Mutating a nanobody against a ferredoxin family protein

The target was a ferredoxin family protein from Eubacteriales.

Target sequence: MNKVDIVSKYCKGCGYCINFCPKKLLKMGNERNMKGHFFPYIEQVEKCIGCQNCVTICPEGAIEFYKEAQDNG

Starting nanobody, numbered sequentially along the chain: QVQLVESGGGLVQAGASLRLSCAASGSIADYDHPVMGWYRQAPGKQRELVAAIMIDVGRTNYADSVKGRFTISRDRAKNMVYLQMNSLKPEDTAVYYCNFLGTRYGPMYESWGQGTQVTVSS

This is the structural model for those sequences.
Amino acid sequence: MNKVDIVSKYCKGCGYCINFCPKKLLKMGNERNMKGHFFPYIEQVEKCIGCQNCVTICPEGAIEFYKEAQDNG
Amino acid sequence: QVQLVESGGGLVQAGASLRLSCAASGSIADYDHPVMGWYRQAPGKQRELVAAIMIDVGRTNYADSVKGRFTISRDRAKNMVYLQMNSLKPEDTAVYYCNFLGTRYGPMYESWGQGTQVTVSS
Repeated sequence: MNKVDIVSKYCKGCGYCINFCPKKLLKMGNERNMKGHFFPYIEQVEKCIGCQNCVTICPEGAIEFYKEAQDNG
Repeated sequence: QVQLVESGGGLVQAGASLRLSCAASGSIADYDHPVMGWYRQAPGKQRELVAAIMIDVGRTNYADSVKGRFTISRDRAKNMVYLQMNSLKPEDTAVYYCNFLGTRYGPMYESWGQGTQVTVSS
């Protein structure tokens, strides 16, 4: 299962990650971090294809991607 | 405002190479964290990222479908970005668009070129 975490304290609200998500799962939120910047949130992360465009393009290094192994029940 | 002009498209046979160029002009220096890159759009399909480069640091991003075949590079002094396309396949046929991203205190600024056609015949 793919996971995407936004480290909001690093984000400056540029929107690059939103622009680079091919599934359009990232949206700009309505909250400001301690520096006064809006930061994004992710919707429907189960639809994430794991491309990592958002991680790569973020100029602040504010996005982390994890691929969790599926358990064999 | 940033203006982008693409060149280098054309008709080639499968397996051939092409090099696309994108010249950026205008108020480029007004923006932080410039990212330039290439998108492509085939008829009836959505525009998709091909490659991007963070101009200041040189870090690159590629679509999986082009990794190992395409290389994005920059000439910072000339405000040029290049896409070297090797081992071209018919599925690479598309209009290729240059893209510029920049920031100023938050919101993204985005600019597009008019596009250049790449056609790969089998």

All structures and effects on binding described here were predicted by computer, and none was measured at the bench.

The first mutant combined Leu101Val and Gly102Ser in CDR3 of the nanobody. Both original residues made backbone hydrogen bonds to the target's Tyr16, and the leucine also lay against that tyrosine and Phe20. The mutant ranked worse than the starting design, which remained the incumbent, the best design so far. No reliable binding mode emerged. A shorter side chain may have covered the two rings less well, or serine may have disturbed the backbone.

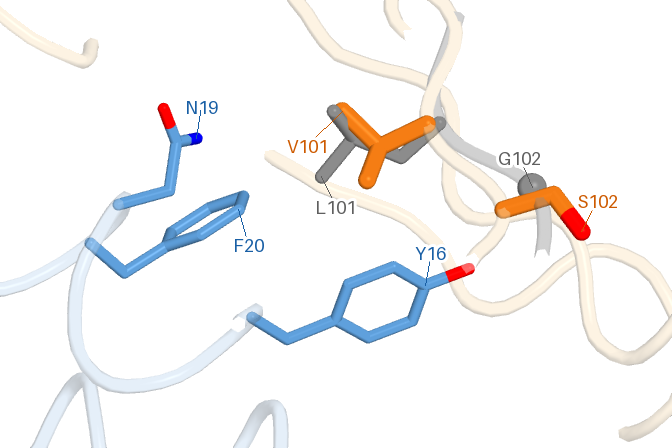
Leu101Val and Gly102Ser near Tyr16, Asn19 and Phe20, with old side chains in gray, new ones in orange and target residues in blue. Each close-up shows one of several predicted models, with close polar atoms joined by dashes; a bond that most other predictions lack is treated as absent in the text.

Next came Met108Tyr, also in CDR3. The methionine formed a backbone-to-backbone hydrogen bond with the target's Cys14 and rested against Tyr16 and Asn19. The predicted effect was negative. The model could not place this mutant with confidence, so we can only suppose that a rigid ring fitted this version of the interface less easily than a flexible chain.

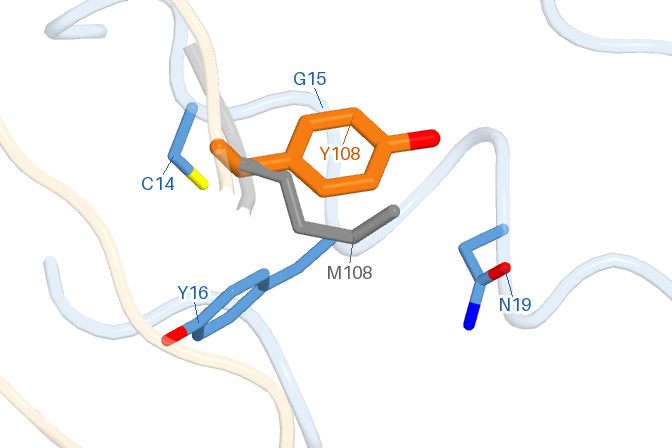
Met108Tyr beside the target's Cys14, Gly15, Tyr16 and Asn19.

Tyr105Asp changed a CDR3 residue that had no lasting contact with the target. This mutant ranked about level with the incumbent and was not kept. The aspartate formed a salt bridge with the target's Lys12, but the nanobody's His33 lost its hydrogen bond to the target's Glu60, and the nanobody's Met108 came away from the target's Asn19. The gain and the losses may have cancelled.

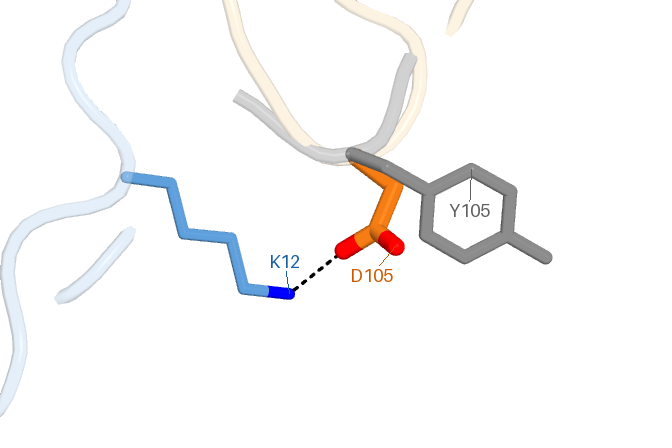
Tyr105Asp with the target's Lys12.

Val35Arg in CDR1 was paired with Gly106Asp in CDR3. The valine nestled against the target's Tyr16 and Ile57, while the glycine bonded to Cys14, backbone to backbone. The pair was computed to be strongly unfavorable, and its placement was uncertain. A long, charged arginine would plausibly be hard to house between nonpolar side chains, though the aspartate could also have upset the loop.

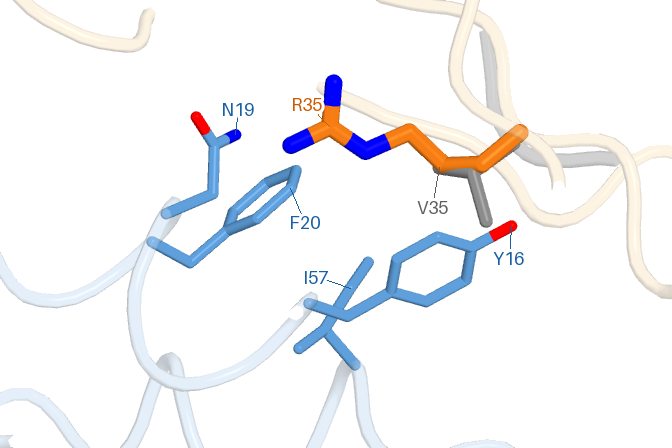
Val35Arg among the target's Tyr16, Asn19, Phe20 and Ile57.

Pro34Gly altered a CDR1 residue that only grazed the target's Tyr16. It ranked worse, with no dependable pose. So light a contact hardly explains that. Proline restricts the backbone and glycine frees it, so the proline may have been holding its neighbors His33 and Val35 in position.

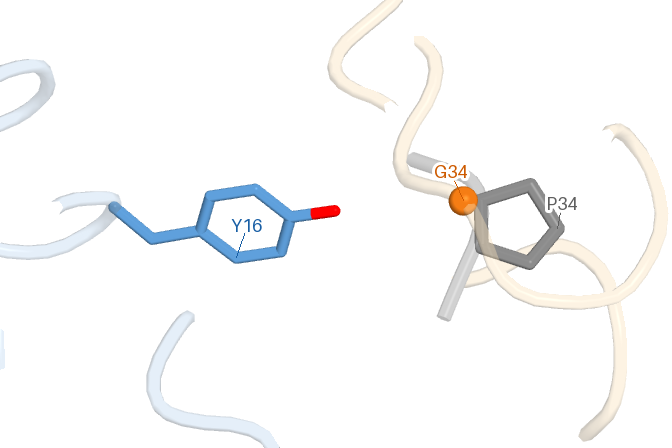
Pro34Gly near the target's Tyr16.

Back in CDR3, Leu101His came with Thr103Leu. The leucine at 101 covered the target's Tyr16 and Phe20, and the threonine sat against Cys14 and Tyr16. Together they had a negative predicted effect, and the complex was poorly defined. Histidine put polar atoms into a hydrophobic contact and leucine added bulk at 103, and either could have been responsible.

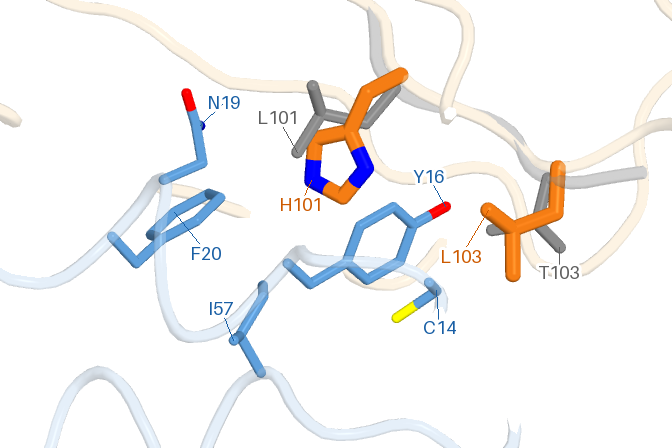
Leu101His and Thr103Leu with the target's Cys14, Tyr16, Asn19, Phe20 and Ile57.

Gly102Ser was then tried alone, at the glycine whose backbone bonded to the target's Tyr16. It ranked below the incumbent and gave no trustworthy pose. Glycine fits spaces and backbone angles that other residues cannot, and this position may have needed that. The serine could therefore account for the first mutant's result, leaving the effect of Leu101Val unknown.

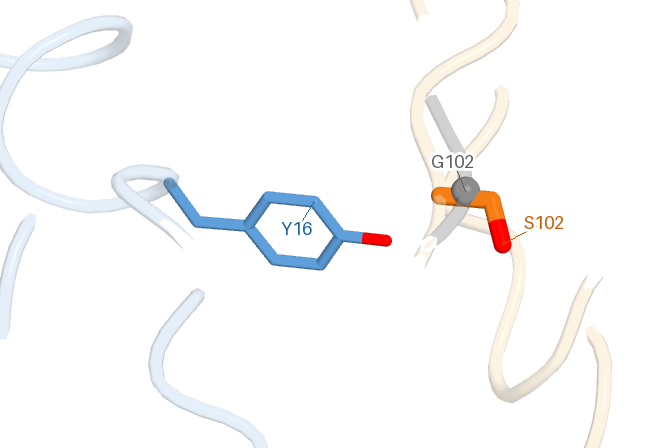
Gly102Ser next to the target's Tyr16.

Pro34Ile put a branched hydrophobic residue in place of the proline that brushed the target's Tyr16. The change was computed to be unfavorable, and the model settled on no clear arrangement. Since neither glycine nor isoleucine could stand in, the proline's hold on the backbone seemed more important than its nonpolar surface.

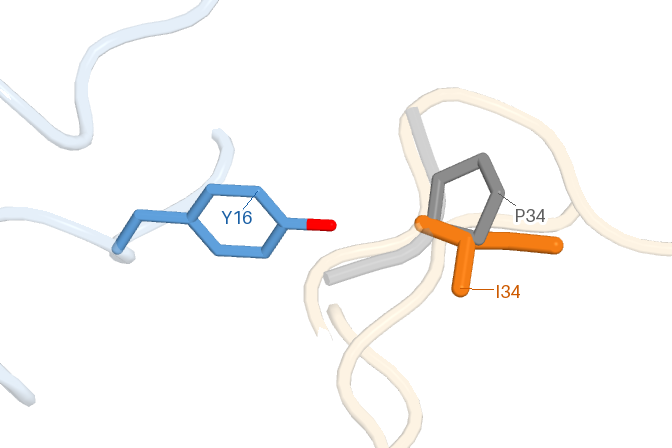
Pro34Ile near the target's Tyr16.

The following mutant carried Ala52Asn in CDR2 and Thr103Asn in CDR3. The alanine touched the target's Phe20, and the threonine touched Cys14 and Tyr16. Its predicted effect was negative, and no firm contacts could be read from it. An amide pressed against a nonpolar surface gives up water without necessarily finding a partner, which could have happened at either site.

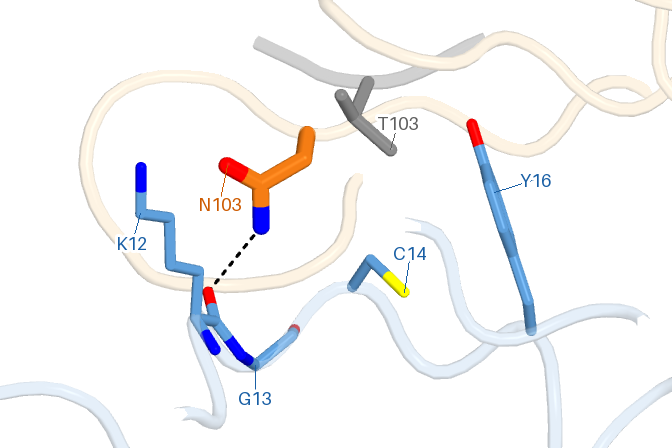
Thr103Asn with the target's Lys12, Gly13, Cys14 and Tyr16.

With Gly102Ile, a bulky side chain appeared at the glycine that hydrogen-bonded to the target's Tyr16. The mutant ranked worse and could not be positioned reliably. A small polar residue and a large nonpolar one had now both lost ground here, suggesting that the trouble was having a side chain at all.

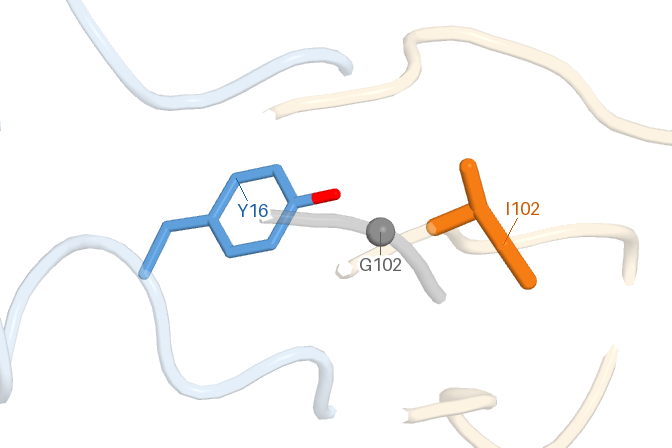
Gly102Ile next to the target's Tyr16.

Val35His and Gly106Met replaced, respectively, the valine against the target's Tyr16 and Ile57 and the glycine bonded to Cys14. This combination was computed to be unfavorable, again without a credible pose. Histidine, like arginine, is larger and more polar than valine and may have suited that nonpolar spot poorly. With both positions changed, the blame could not be assigned.

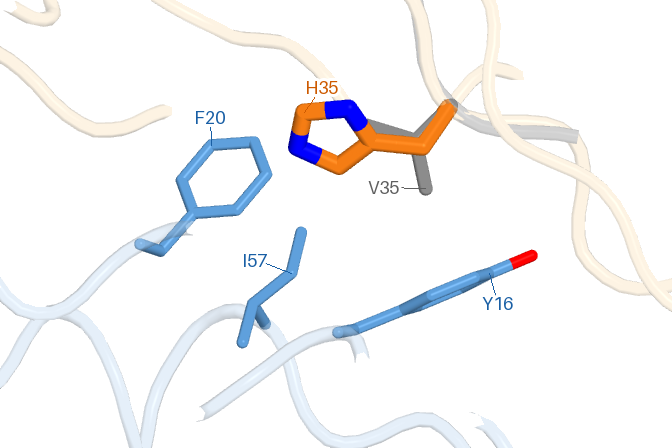
Val35His among the target's Tyr16, Phe20 and Ile57.

Pro34Tyr was combined with Val57Ser in CDR2. The proline skimmed the target's Tyr16, and the nanobody's Val57 made no consistent contact. The mutant ranked worse, and its binding mode was unresolved. Losing the proline was the simplest explanation, given the two single mutations there.

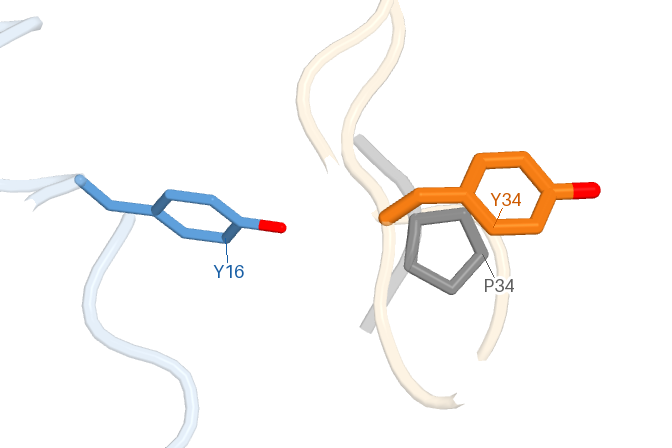
Pro34Tyr near the target's Tyr16.

Pro34Asn and Glu110Asp changed two residues at the fringe, the proline just reaching the target's Tyr16 and the CDR3 glutamate just reaching Asn19. The predicted effect was negative, with no convincing complex. Shortening the glutamate may have mattered, but the result again fitted the idea that proline shaped CDR1.

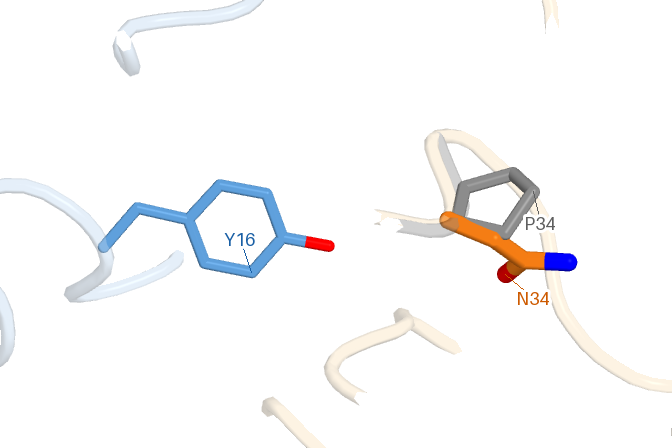
Pro34Asn near the target's Tyr16.

Val35Met and Met54Leu were both hydrophobic swaps. The valine contacted the target's Tyr16 and Ile57, and the CDR2 methionine lay across Ile57 and Pro59. The pair ranked worse and left the pose in doubt. Evidently nonpolar character was not enough. Methionine may have been too long at 35, or branched leucine the wrong shape at 54.

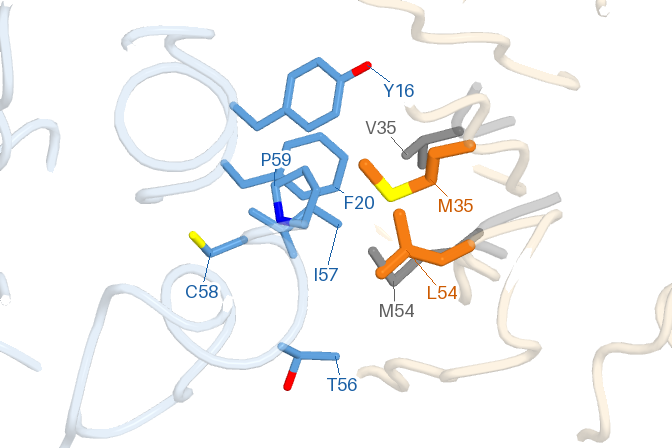
Val35Met and Met54Leu with the target's Tyr16, Phe20, Thr56, Ile57, Cys58 and Pro59.

Arg59Ser shortened a CDR2 side chain that made only glancing contact with the target's Thr56. It was computed to be unfavorable, and the model gave no assured placement. The contacts did not explain why. The starting design was still the incumbent.

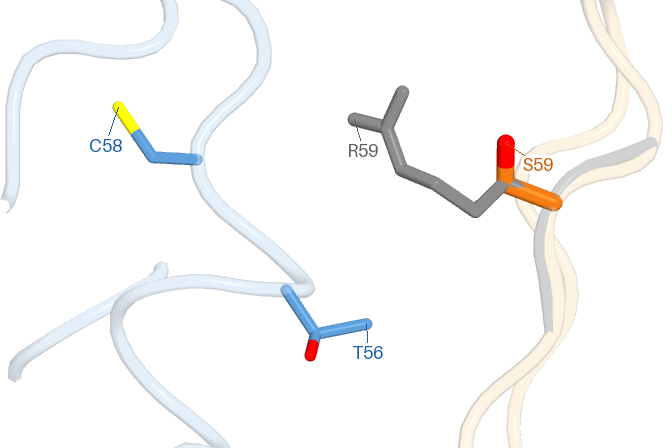
Arg59Ser near the target's Thr56 and Cys58.

Then two CDR2 mutations came together, Val57Ser and Asn61Pro. The valine had no regular partner on the target, whereas the asparagine hydrogen-bonded to Asn53 and leaned on Thr56. The predicted effect was positive, and this mutant became the incumbent, carrying both mutations forward. Ser57 stayed clear of the target, while Pro61 gave up the hydrogen bond and settled against the target's Ile57. A rigid, nonpolar ring may have suited that surface and steadied the nanobody's backbone, although neither mutation was tested alone.

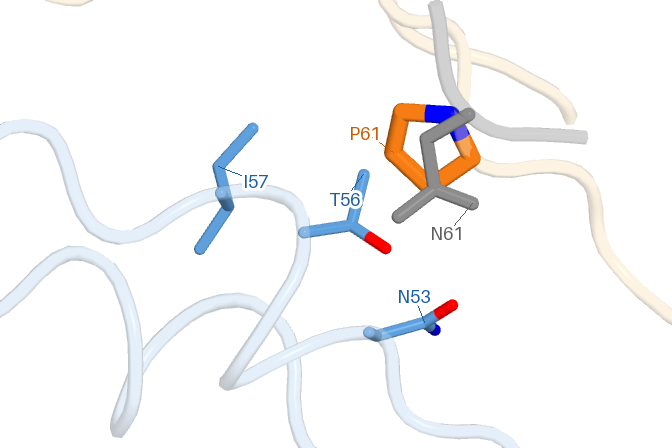
Asn61Pro with the target's Asn53, Thr56 and Ile57.

On that background, CDR3 received Gly106Tyr and Met108Tyr. The glycine by now only brushed the target's Lys12, Gly13 and Cys14. The methionine still had its backbone bond to Cys14 and its contacts with Tyr16 and Asn19. The mutant ranked better and took over as the incumbent, with both tyrosines retained.

Tyr106 lay against the target's Gly13. Tyr108 kept the methionine's contacts, reached the target's Gly15 as well, and added a hydrogen bond to Asn19. Glycines leave backbone exposed, and flat rings can cover it well. Yet Met108Tyr alone had ranked worse in the starting design, so any benefit from it apparently depended on Tyr106, on the CDR2 mutations, or on both.

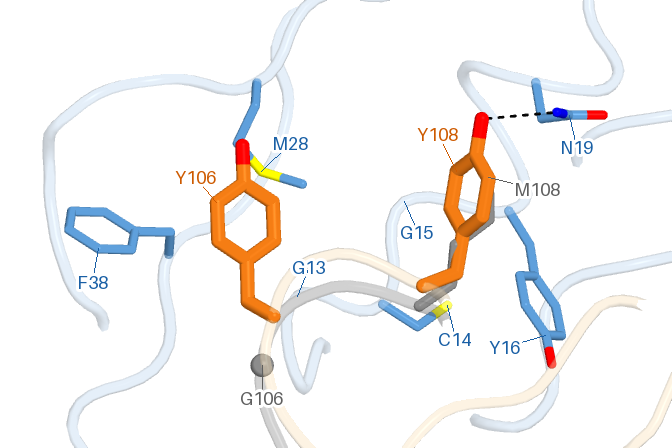
Gly106Tyr and Met108Tyr with the target's Gly13, Cys14, Gly15, Tyr16, Asn19, Met28 and Phe38.

Thr60Ile changed a CDR2 residue that scarcely reached the target's Thr56. It was computed to be favorable and was kept in the new incumbent. The isoleucine itself made no stable contact with the target, but its neighbors shifted. The nanobody's Met54 traded the target's Pro59 for Thr56, its Pro61 moved from the target's Thr56 and Ile57 to Phe20, and its framework Tyr62 met the target's Cys51. The gain was probably indirect, through a change in how CDR2 sat on the target.

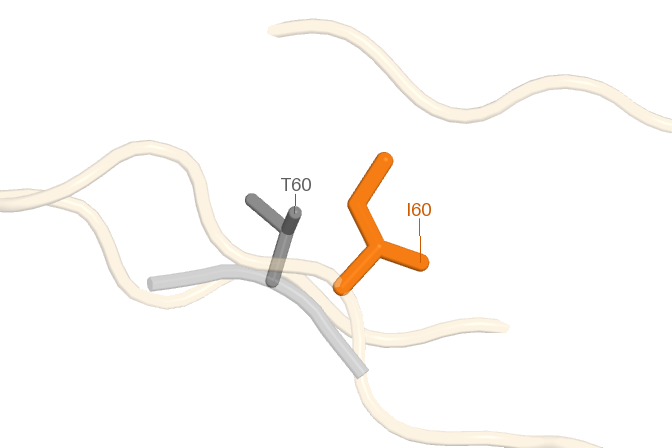
Thr60Ile, with no target residue close enough to be drawn.

Met54His replaced the CDR2 methionine that now rested on the target's Thr56 and Ile57. The predicted effect was strongly negative, and the incumbent stood. The histidine kept contact with Ile57 and hydrogen-bonded to the backbone of Thr56, and the nanobody's Pro61 returned to that threonine. However, the nanobody's Tyr62 left the target's Cys51, and its Tyr106 lost a contact with the target's Lys12. A stiff polar ring may have tilted the nanobody at a cost that one new hydrogen bond could not repay.

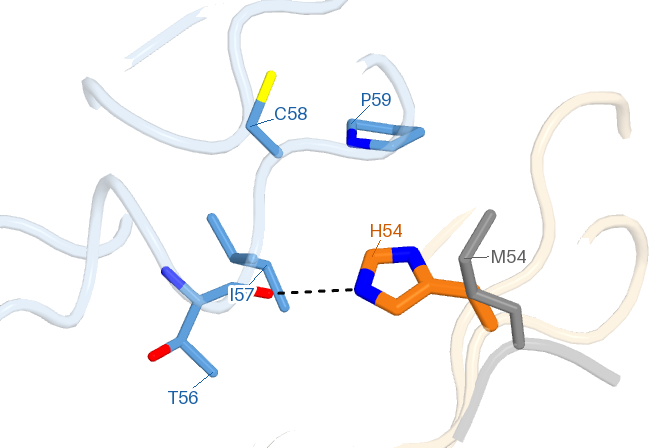
Met54His with the target's Thr56, Ile57, Cys58 and Pro59.

The best design overall therefore carried Val57Ser, Thr60Ile, Asn61Pro, Gly106Tyr and Met108Tyr. It ranked far better than the starting nanobody, and its interface was predicted with confidence.

Final sequence: QVQLVESGGGLVQAGASLRLSCAASGSIADYDHPVMGWYRQAPGKQRELVAAIMIDSGRIPYADSVKGRFTISRDRAKNMVYLQMNSLKPEDTAVYYCNFLGTRYYPYYESWGQGTQVTVSS

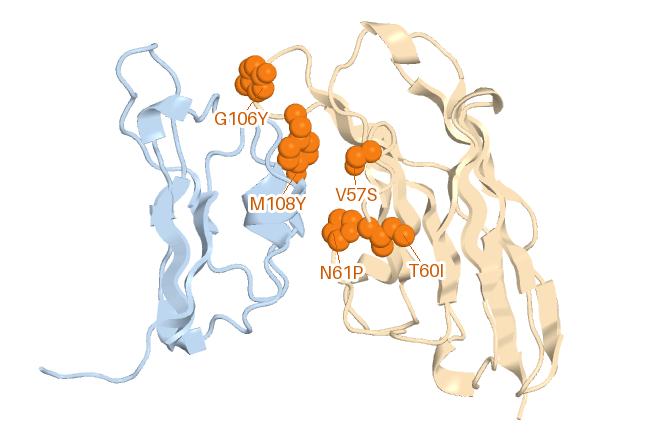
The final complex, with the target in pale blue, the nanobody in pale orange and the side chains that differ from the start as orange spheres.

So what did this target want from a binder? The predictions favored close coverage of its Tyr16, Phe20 and Ile57. In the best design, the nanobody's Val35 touched all three, Leu101 covered both rings, Thr103 met Tyr16, and Leu49, Ala52 and Pro61 gathered around Phe20. These sites appeared to suit compact, mostly nonpolar side chains, although the evidence came largely from paired mutations. The target's Tyr16 also made backbone hydrogen bonds with the nanobody's His33, Gly102 and Leu101, and the predictions favored glycine at 102 and proline at 34, probably to preserve the shape of those loops.

Along the target's loop from Lys12 to Gly15, the predictions favored tyrosines at nanobody positions 106 and 108, introduced together after CDR2 had changed. Tyr108 preserved the backbone bond to the target's Cys14 and, like the framework Tyr39, hydrogen-bonded to the target's Asn19. On the CDR2 side, they favored flexible methionine at 54 and arginine at 59 against the target's Thr56, with isoleucine at 60 and proline at 61, an arrangement that brought the nanobody's Tyr62 to the target's Cys51 and Asn53.

The predictions argued against replacing the nanobody's Pro34, Gly102 or Arg59, against histidine at 54 and, less certainly, against larger or charged residues at 35. They also gave no reward for a new salt bridge or hydrogen bond when it came with the loss of contacts elsewhere.